The target was the DUF4367 domain-containing protein from Paenibacillus: MKIIKYLITLSILFVITSCMNNSEPLTKNYEHFNEQSVKFIESKLIFVPENPTYIPINITNETASLESYDSKDGKFKEVVFHYRNTEKNQLYNLIITFEETRKIYNEDNIALGKESLNLNNNIKGYYEEDGTAQTLWWIKNDLTYRFVYFLYQGQSKIDKQELIASANSMKN

The starting binder was a nanobody, numbered sequentially along its chain: EVQLVESGGGLVQPGRSLTLSCAASGFLAGYNFVGWYRQAPGKQRELVAAIFYASTIYADSVKGRFTISRDNAKNSIYLQMNSLRPEDTALYYCAAKNLYESKWYWGQGTQVTVSS

Predicted starting complex, target first:
Amino acid sequence: MKIIKYLITLSILFVITSCMNNSEPLTKNYEHFNEQSVKFIESKLIFVPENPTYIPINITNETASLESYDSKDGKFKEVVFHYRNTEKNQLYNLIITFEETRKIYNEDNIALGKESLNLNNNIKGYYEEDGTAQTLWWIKNDLTYRFVYFLYQGQSKIDKQELIASANSMKN
Amino acid sequence: EVQLVESGGGLVQPGRSLTLSCAASGFLAGYNFVGWYRQAPGKQRELVAAIFYASTIYADSVKGRFTISRDNAKNSIYLQMNSLRPEDTALYYCAAKNLYESKWYWGQGTQVTVSS
Repeated sequence: MKIIKYLITLSILFVITSCMNNSEPLTKNYEHFNEQSVKFIESKLIFVPENPTYIPINITNETASLESYDSKDGKFKEVVFHYRNTEKNQLYNLIITFEETRKIYNEDNIALGKESLNLNNNIKGYYEEDGTAQTLWWIKNDLTYRFVYFLYQGQSKIDKQELIASANSMKN
Repeated sequence: EVQLVESGGGLVQPGRSLTLSCAASGFLAGYNFVGWYRQAPGKQRELVAAIFYASTIYADSVKGRFTISRDNAKNSIYLQMNSLRPEDTALYYCAAKNLYESKWYWGQGTQVTVSS
């Protein structure tokens, strides 16, 4: 396999929701990538996330978006990485959100529709699936990490262990 | 909670265009996934197009012909359907989901019939 040098175009797409409110842009979108592009995107967050070293698809396209702008700090509270294989219509996503507590995902209510499982380092993960997506999420250091694999055009489910492998691959 | 109502369906000739609209009764901007699904008689419901955060998703059968958009200020989701074909005949549903909720929200559907 030849090593292909990527020409990286950093495209910033602003979604301006209303001129009447004089609001800051709520999202920034990036096409990418090299390691420096990832570091640049992460410099805009109010947190320092871990990053995966394992993604269970052959990636042909990577994009990212910054969400939940905090005008007080001039930084974002959420990042979404979209990993795609455009030839196989695969979309695997990592969402990282800065919030300590998820009121909707109260641990006392987990049995009401989510499978609890063990990740590395005694971290409890929560797995769910429906006909549209497979999701694994966990909380670490005031961050919610969520992997989402979409099932939208007859894609076979991936083995739950693949999502767990992604979660266990997270590094600083 | 959101309520979704589709409109804009109808009978059209092949090769023509339609725009479907989906009006939401709640705060649409809080929904990370919005989409259009369709179901033909005797078939399973299938995804047509969706917006997930900044990413758009299209079924292969509609790529290049259909365009999804959302306007959060108008609490609306749109599907522009160009170059319609008889196989696009179906009941079209608007859908929304917040990642932090288990529930999907669905409209009642709007019929699109492509026939000469």

All structures and binding effects here were computed, and would need confirming by experiment.

The first variant, p.Ala54Asn + p.Ala59Tyr, changed the binder's CDR2, where Ala54 rested against target Asn29 and Ala59 grazed target Gln153. It ranked higher than the start and became the reference, the design to build on and compare against. Asn54 hydrogen-bonded to target Ser65 and Tyr59 lay against Gln153, although binder Leu99 lost a backbone hydrogen bond to target Tyr105. Either edit could have supplied the gain.

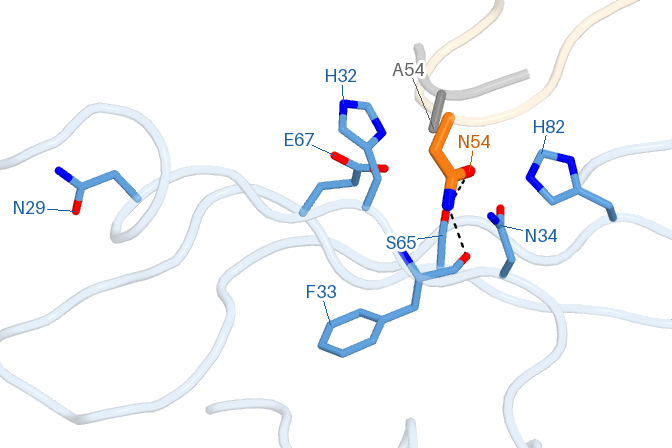
The p.Ala54Asn edit, with the old side chain gray, the new one orange, and target residues including Asn29, Ser65 and His82 blue. Dashes in these pictures mark polar contacts in a single prediction; some don't hold up in repeat predictions, and the text doesn't count them.

In p.Phe52Leu + p.Asn54Leu, leucines replaced the CDR2 ring that contacted target His82, Asn93, Ile95 and Phe150, and the amide bonded to target Ser65. The pair ranked far lower. No reliable binding pose emerged, so contacts could not explain the drop.

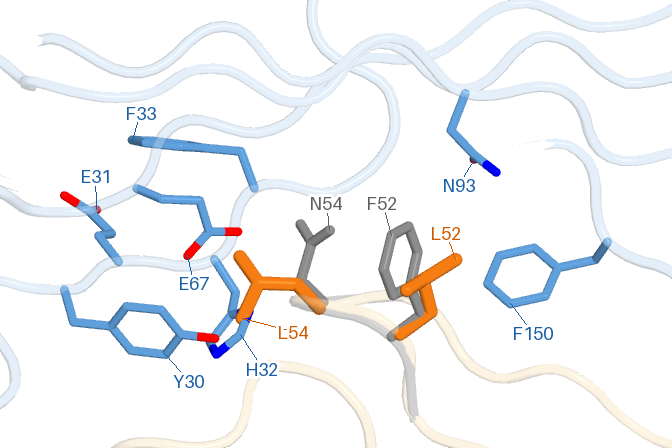
The p.Phe52Leu + p.Asn54Leu variant laid onto the reference pose, near target Glu67, Asn93 and Phe150.

The variant p.Phe52Val + p.Tyr53Ser exchanged that same ring and its neighbour Tyr53, which lay across target Glu67, Glu78, Val80 and Ile95 and hydrogen-bonded to Glu78. This was predicted to be very harmful. The binder could not be placed with confidence; plausibly, small side chains could not cover the strand surface as the rings had.

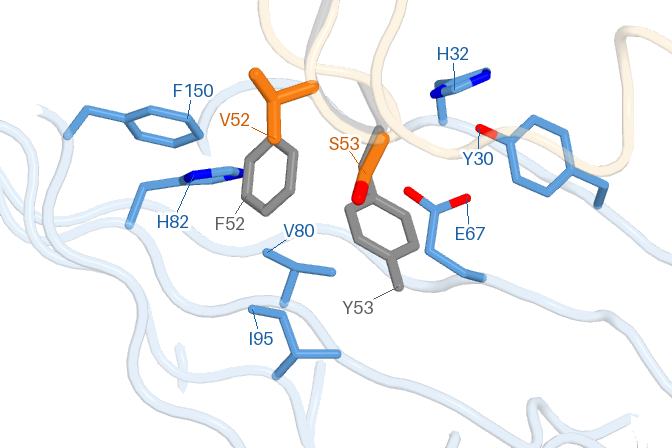
The p.Phe52Val + p.Tyr53Ser variant overlaid on the reference pose, with target Val80, Ile95 and Phe150.

Next, p.Ser55Arg + p.Leu99Ile altered two loops. In CDR2, Ser55 touched target His82 and hydrogen-bonded to target Arg84; in CDR3, Leu99 met target Ile95 and Arg146, with a backbone hydrogen bond to the latter. The variant ranked far below the reference. Its pose was uncertain, but a long, positive side chain beside Arg84 could have brought crowding and charge repulsion.

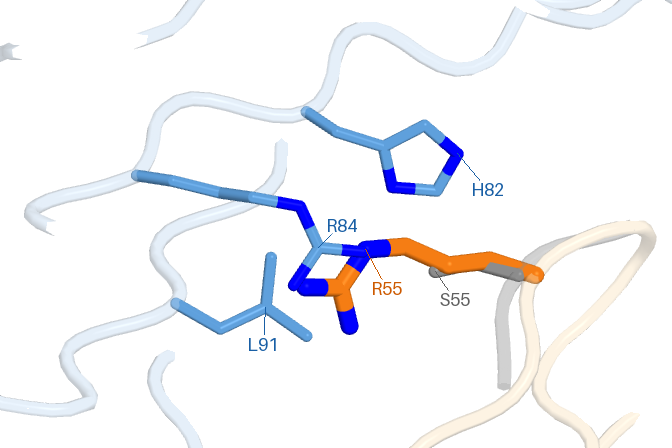
The p.Ser55Arg edit superimposed on the reference pose, beside target His82, Arg84 and Leu91.

With p.Asn54Gly + p.Leu99Met, the binder changed the residues facing target Ser65 and target Ile95 and Arg146, respectively. A much lower ranking followed. Gly54 only brushed target Ser65 and Glu67, while Met99 kept the backbone bond but leaned on target Val148 instead. Losing either the amide's hydrogen bond or the branched side chain's fit may have been costly.

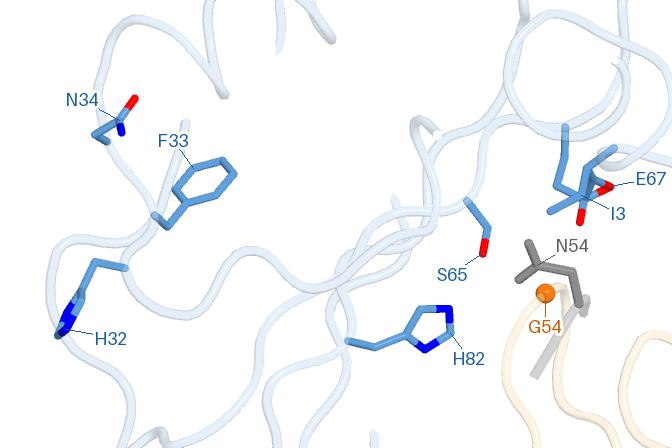
The p.Asn54Gly edit, with target Ser65, Glu67 and His82.

The variant p.Phe27Leu + p.Tyr59Gly combined a CDR1 position lacking any lasting target contact with the CDR2 tyrosine on target Gln153. It ranked lower. Neither new residue held a contact, binder Asp60 lost its hydrogen bonds to Gln153, and binder Asn54 no longer packed against target Ser65. Glycine may have loosened the backbone beside Asp60, though an indirect effect of Leu27 remained possible.

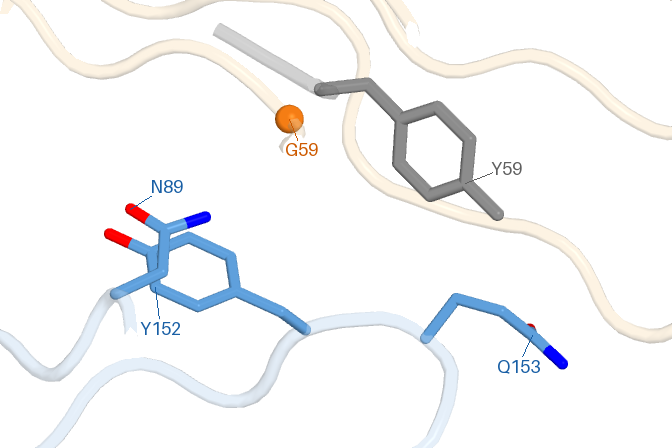
The p.Tyr59Gly edit, with target Asn89, Tyr152 and Gln153.

The single edit p.Tyr53Phe removed only the hydroxyl through which this CDR2 residue bonded to target Glu78. It was predicted to be strongly harmful. The ring kept all its neighbours, but the hydrogen bond was gone, as was binder Asn54's packing against target Ser65. The hydroxyl therefore seemed important, probably because a carboxylate partly shielded from water needs a hydrogen-bond donor.

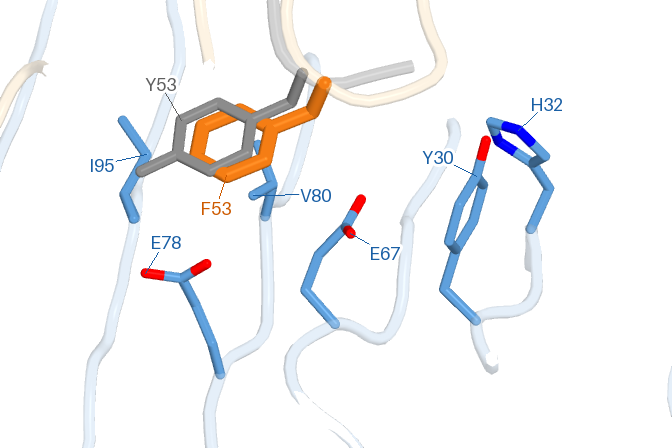
The p.Tyr53Phe edit among target Glu67, Glu78, Val80 and Ile95.

Before p.Ile57Tyr + p.Trp104His, Ile57 of CDR2 nestled against target Leu91, Phe150 and Tyr152, while Trp104 of CDR3 bonded to target Asp130 and touched target Thr132. The variant ranked far lower. His104 retained both partners, but Tyr57 lost Tyr152 and the pose shifted. Binder Lys97 gained a salt bridge to Asp130, whereas binder Asp60 lost its bonds to target Gln153. Extra bulk at 57 or a smaller ring at 104 may have unsettled the fit.

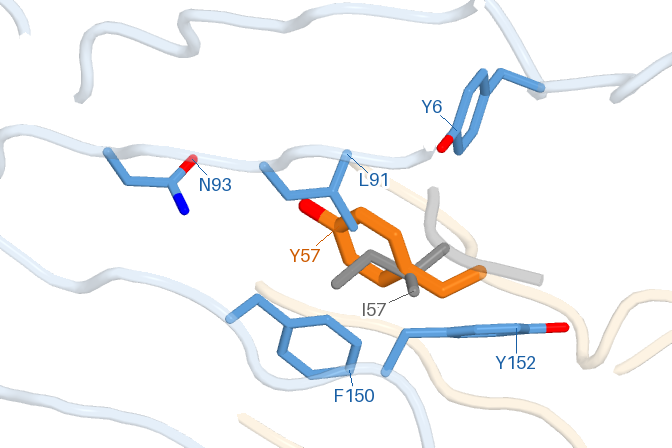
The p.Ile57Tyr edit, with target Leu91, Phe150 and Tyr152.

In p.Phe52Met + p.Asn54Gly, the edits fell again on the CDR2 ring over target Ile95 and Phe150 and the amide at target Ser65. The predicted harm was large. No dependable pose was available to explain it, though both replacements would be expected to make the loop more flexible.

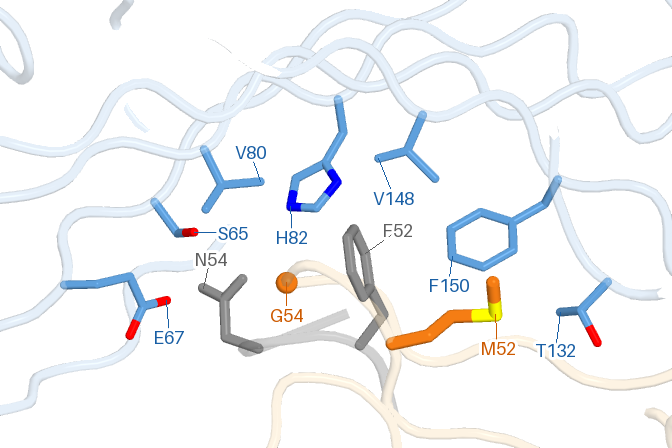
The p.Phe52Met + p.Asn54Gly variant laid onto the reference pose, near target Ser65, His82 and Phe150.

The variant p.Ser55Ala + p.Leu99Ile revisited the binder's serine at target His82 and Arg84 and its leucine at target Ile95 and Arg146. It ranked higher, and both edits entered the reference. Ala55 and Ile99 preserved the packing without the old hydrogen bonds, and binder Tyr58 gained a backbone bond to target Asn89. Compact nonpolar groups apparently suited these sites. Because Ile99 had also accompanied Arg55, the arginine became the likelier cause of that earlier drop.

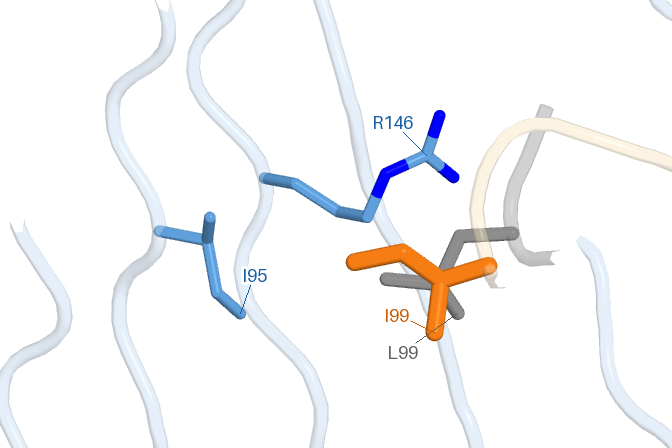
The p.Leu99Ile edit, with target Ile95 and Arg146.

Then came p.Phe33Trp + p.Asn54Leu. Phe33 of CDR1 rested on target Phe150, and binder Asn54 now hydrogen-bonded to target Asn29 and His82. This variant ranked far below the new reference. Trp33 still met Phe150 and Leu54 touched target Thr27 and Ser65, but the pose moved, parting binder Tyr53 from target Ile95 and binder Ile57 from Phe150. The larger ring, the missing amide or both could have been responsible.

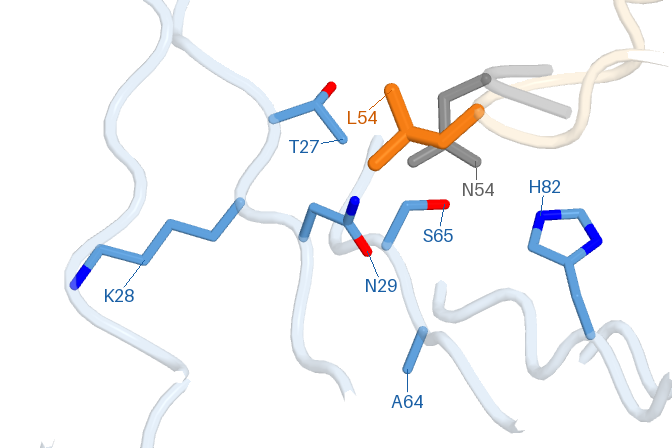
The p.Asn54Leu edit, with target Thr27, Asn29, Ser65 and His82.

The pair p.Asn54Val + p.Tyr100Asn replaced the same amide along with CDR3's Tyr100, which bonded to target Glu78 and Thr97 and lay against target Arg146. It was predicted to be very harmful. In a shifted pose, Val54 touched target Ser65, and Asn100 bonded to target Tyr105 and Arg146. These new interactions apparently did not make up for the original bonds and aromatic surface.

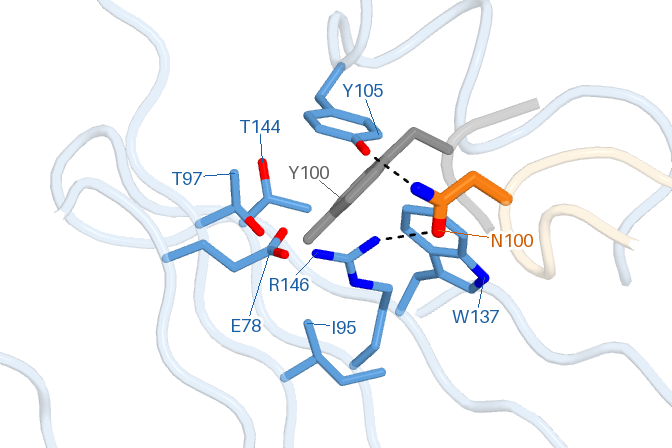
The p.Tyr100Asn edit, with target Glu78, Thr97, Tyr105 and Arg146.

On its own, p.Tyr59Ala returned the CDR2 residue lying against target Gln153 to its starting identity. The edit was predicted to be helpful and was carried forward. Ala59 merely skimmed target Asn89, so the contacts did not explain the gain. The result suggested that binder Asn54 had driven the first variant's improvement, although the surrounding sequence had since changed.

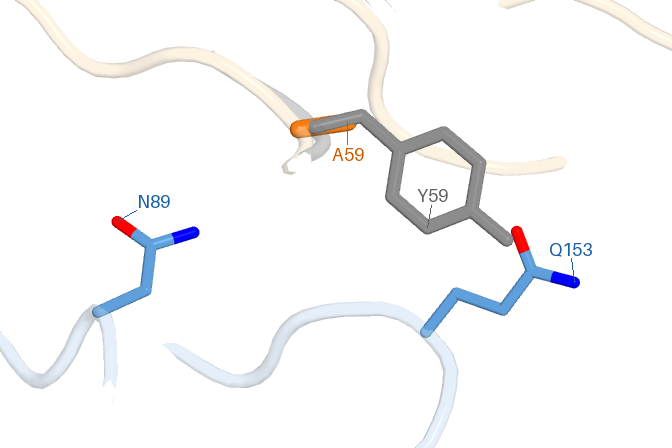
The p.Tyr59Ala edit, with target Asn89 and Gln153.

In p.Phe52Val + p.Tyr53Phe, CDR2 changed at the ring contacting target Asn93, Ile95 and Phe150 and at the hydroxyl bonded to target Glu78. The variant ranked much lower. It gave no trustworthy pose, but the outcome agreed with that of p.Tyr53Phe alone, leaving valine's share unknown.

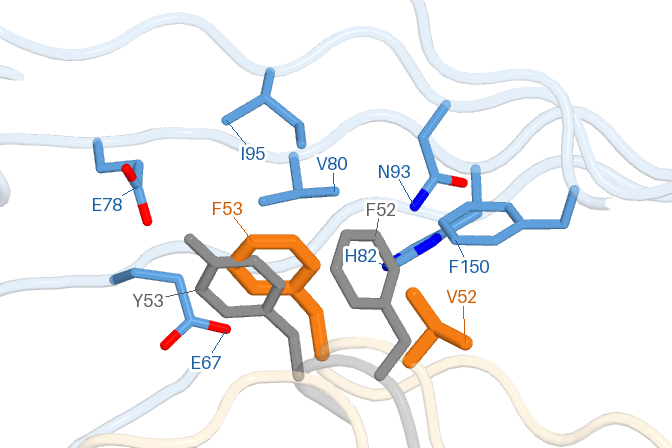
The p.Phe52Val + p.Tyr53Phe edits, with target Glu78, Asn93, Ile95 and Phe150.

The variant p.Tyr53Phe + p.Glu101Lys paired the same change beside target Glu78 with a charge reversal at a CDR3 position that had no stable target contact. It too ranked far lower. Phe53 lost the hydrogen bond and its contact with target Ile95, while Lys101 scarcely reached target Tyr105 and Asn109. The lysine seemingly could not offset the missing hydroxyl.

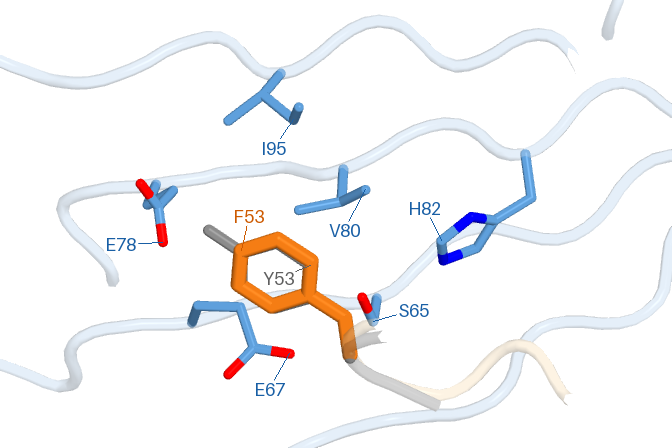
The p.Tyr53Phe edit, with target Glu67, Glu78, Val80 and Ile95.

The best design overall carried p.Ala54Asn + p.Ser55Ala + p.Leu99Ile, had a confidently predicted interface and ranked far higher than the start: EVQLVESGGGLVQPGRSLTLSCAASGFLAGYNFVGWYRQAPGKQRELVAAIFYNATIYADSVKGRFTISRDNAKNSIYLQMNSLRPEDTALYYCAAKNIYESKWYWGQGTQVTVSS

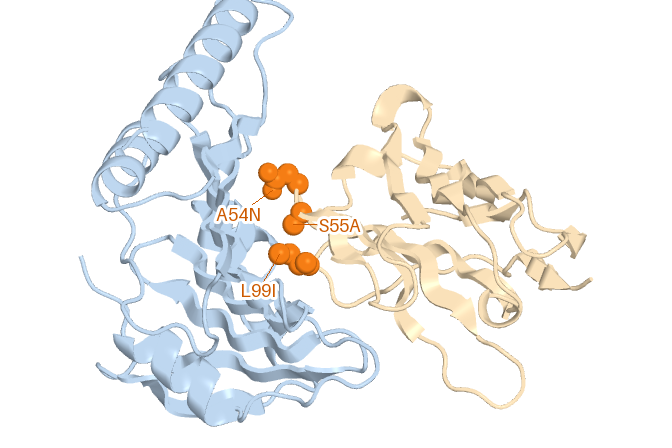
The whole final complex, with the target pale blue, the binder pale orange and side chains differing from the start as orange spheres.

Against this target, the predictions favored nonpolar cover over the strands, combined with well-placed hydrogen bonds. In CDR2, that meant phenylalanine at 52 over target Ile95 and Phe150, tyrosine at 53 bonding to target Glu78, and asparagine at 54 reaching target Asn29 and His82. A small residue at 55 suited target His82, and isoleucine at 57 fitted target Leu91, Phe150 and Tyr152, while alanine was preferred at 59. In CDR3, the favored residues were a branched isoleucine at 99 on target Ile95 and Arg146, tyrosine at 100 bonding to target Glu78 and Thr97, and tryptophan at 104 bonding to target Asp130. Binder Phe33 added aromatic contact with target Phe150.

The clearest change to avoid was removing the hydroxyl of binder Tyr53. On the less direct evidence of paired edits, the predictions also disfavored nonaromatic residues at binder positions 52 and 100, loss of the amide at 54, arginine at 55, glycine at 59, bulkier side chains at 33 and 57, methionine at 99 and histidine at 104.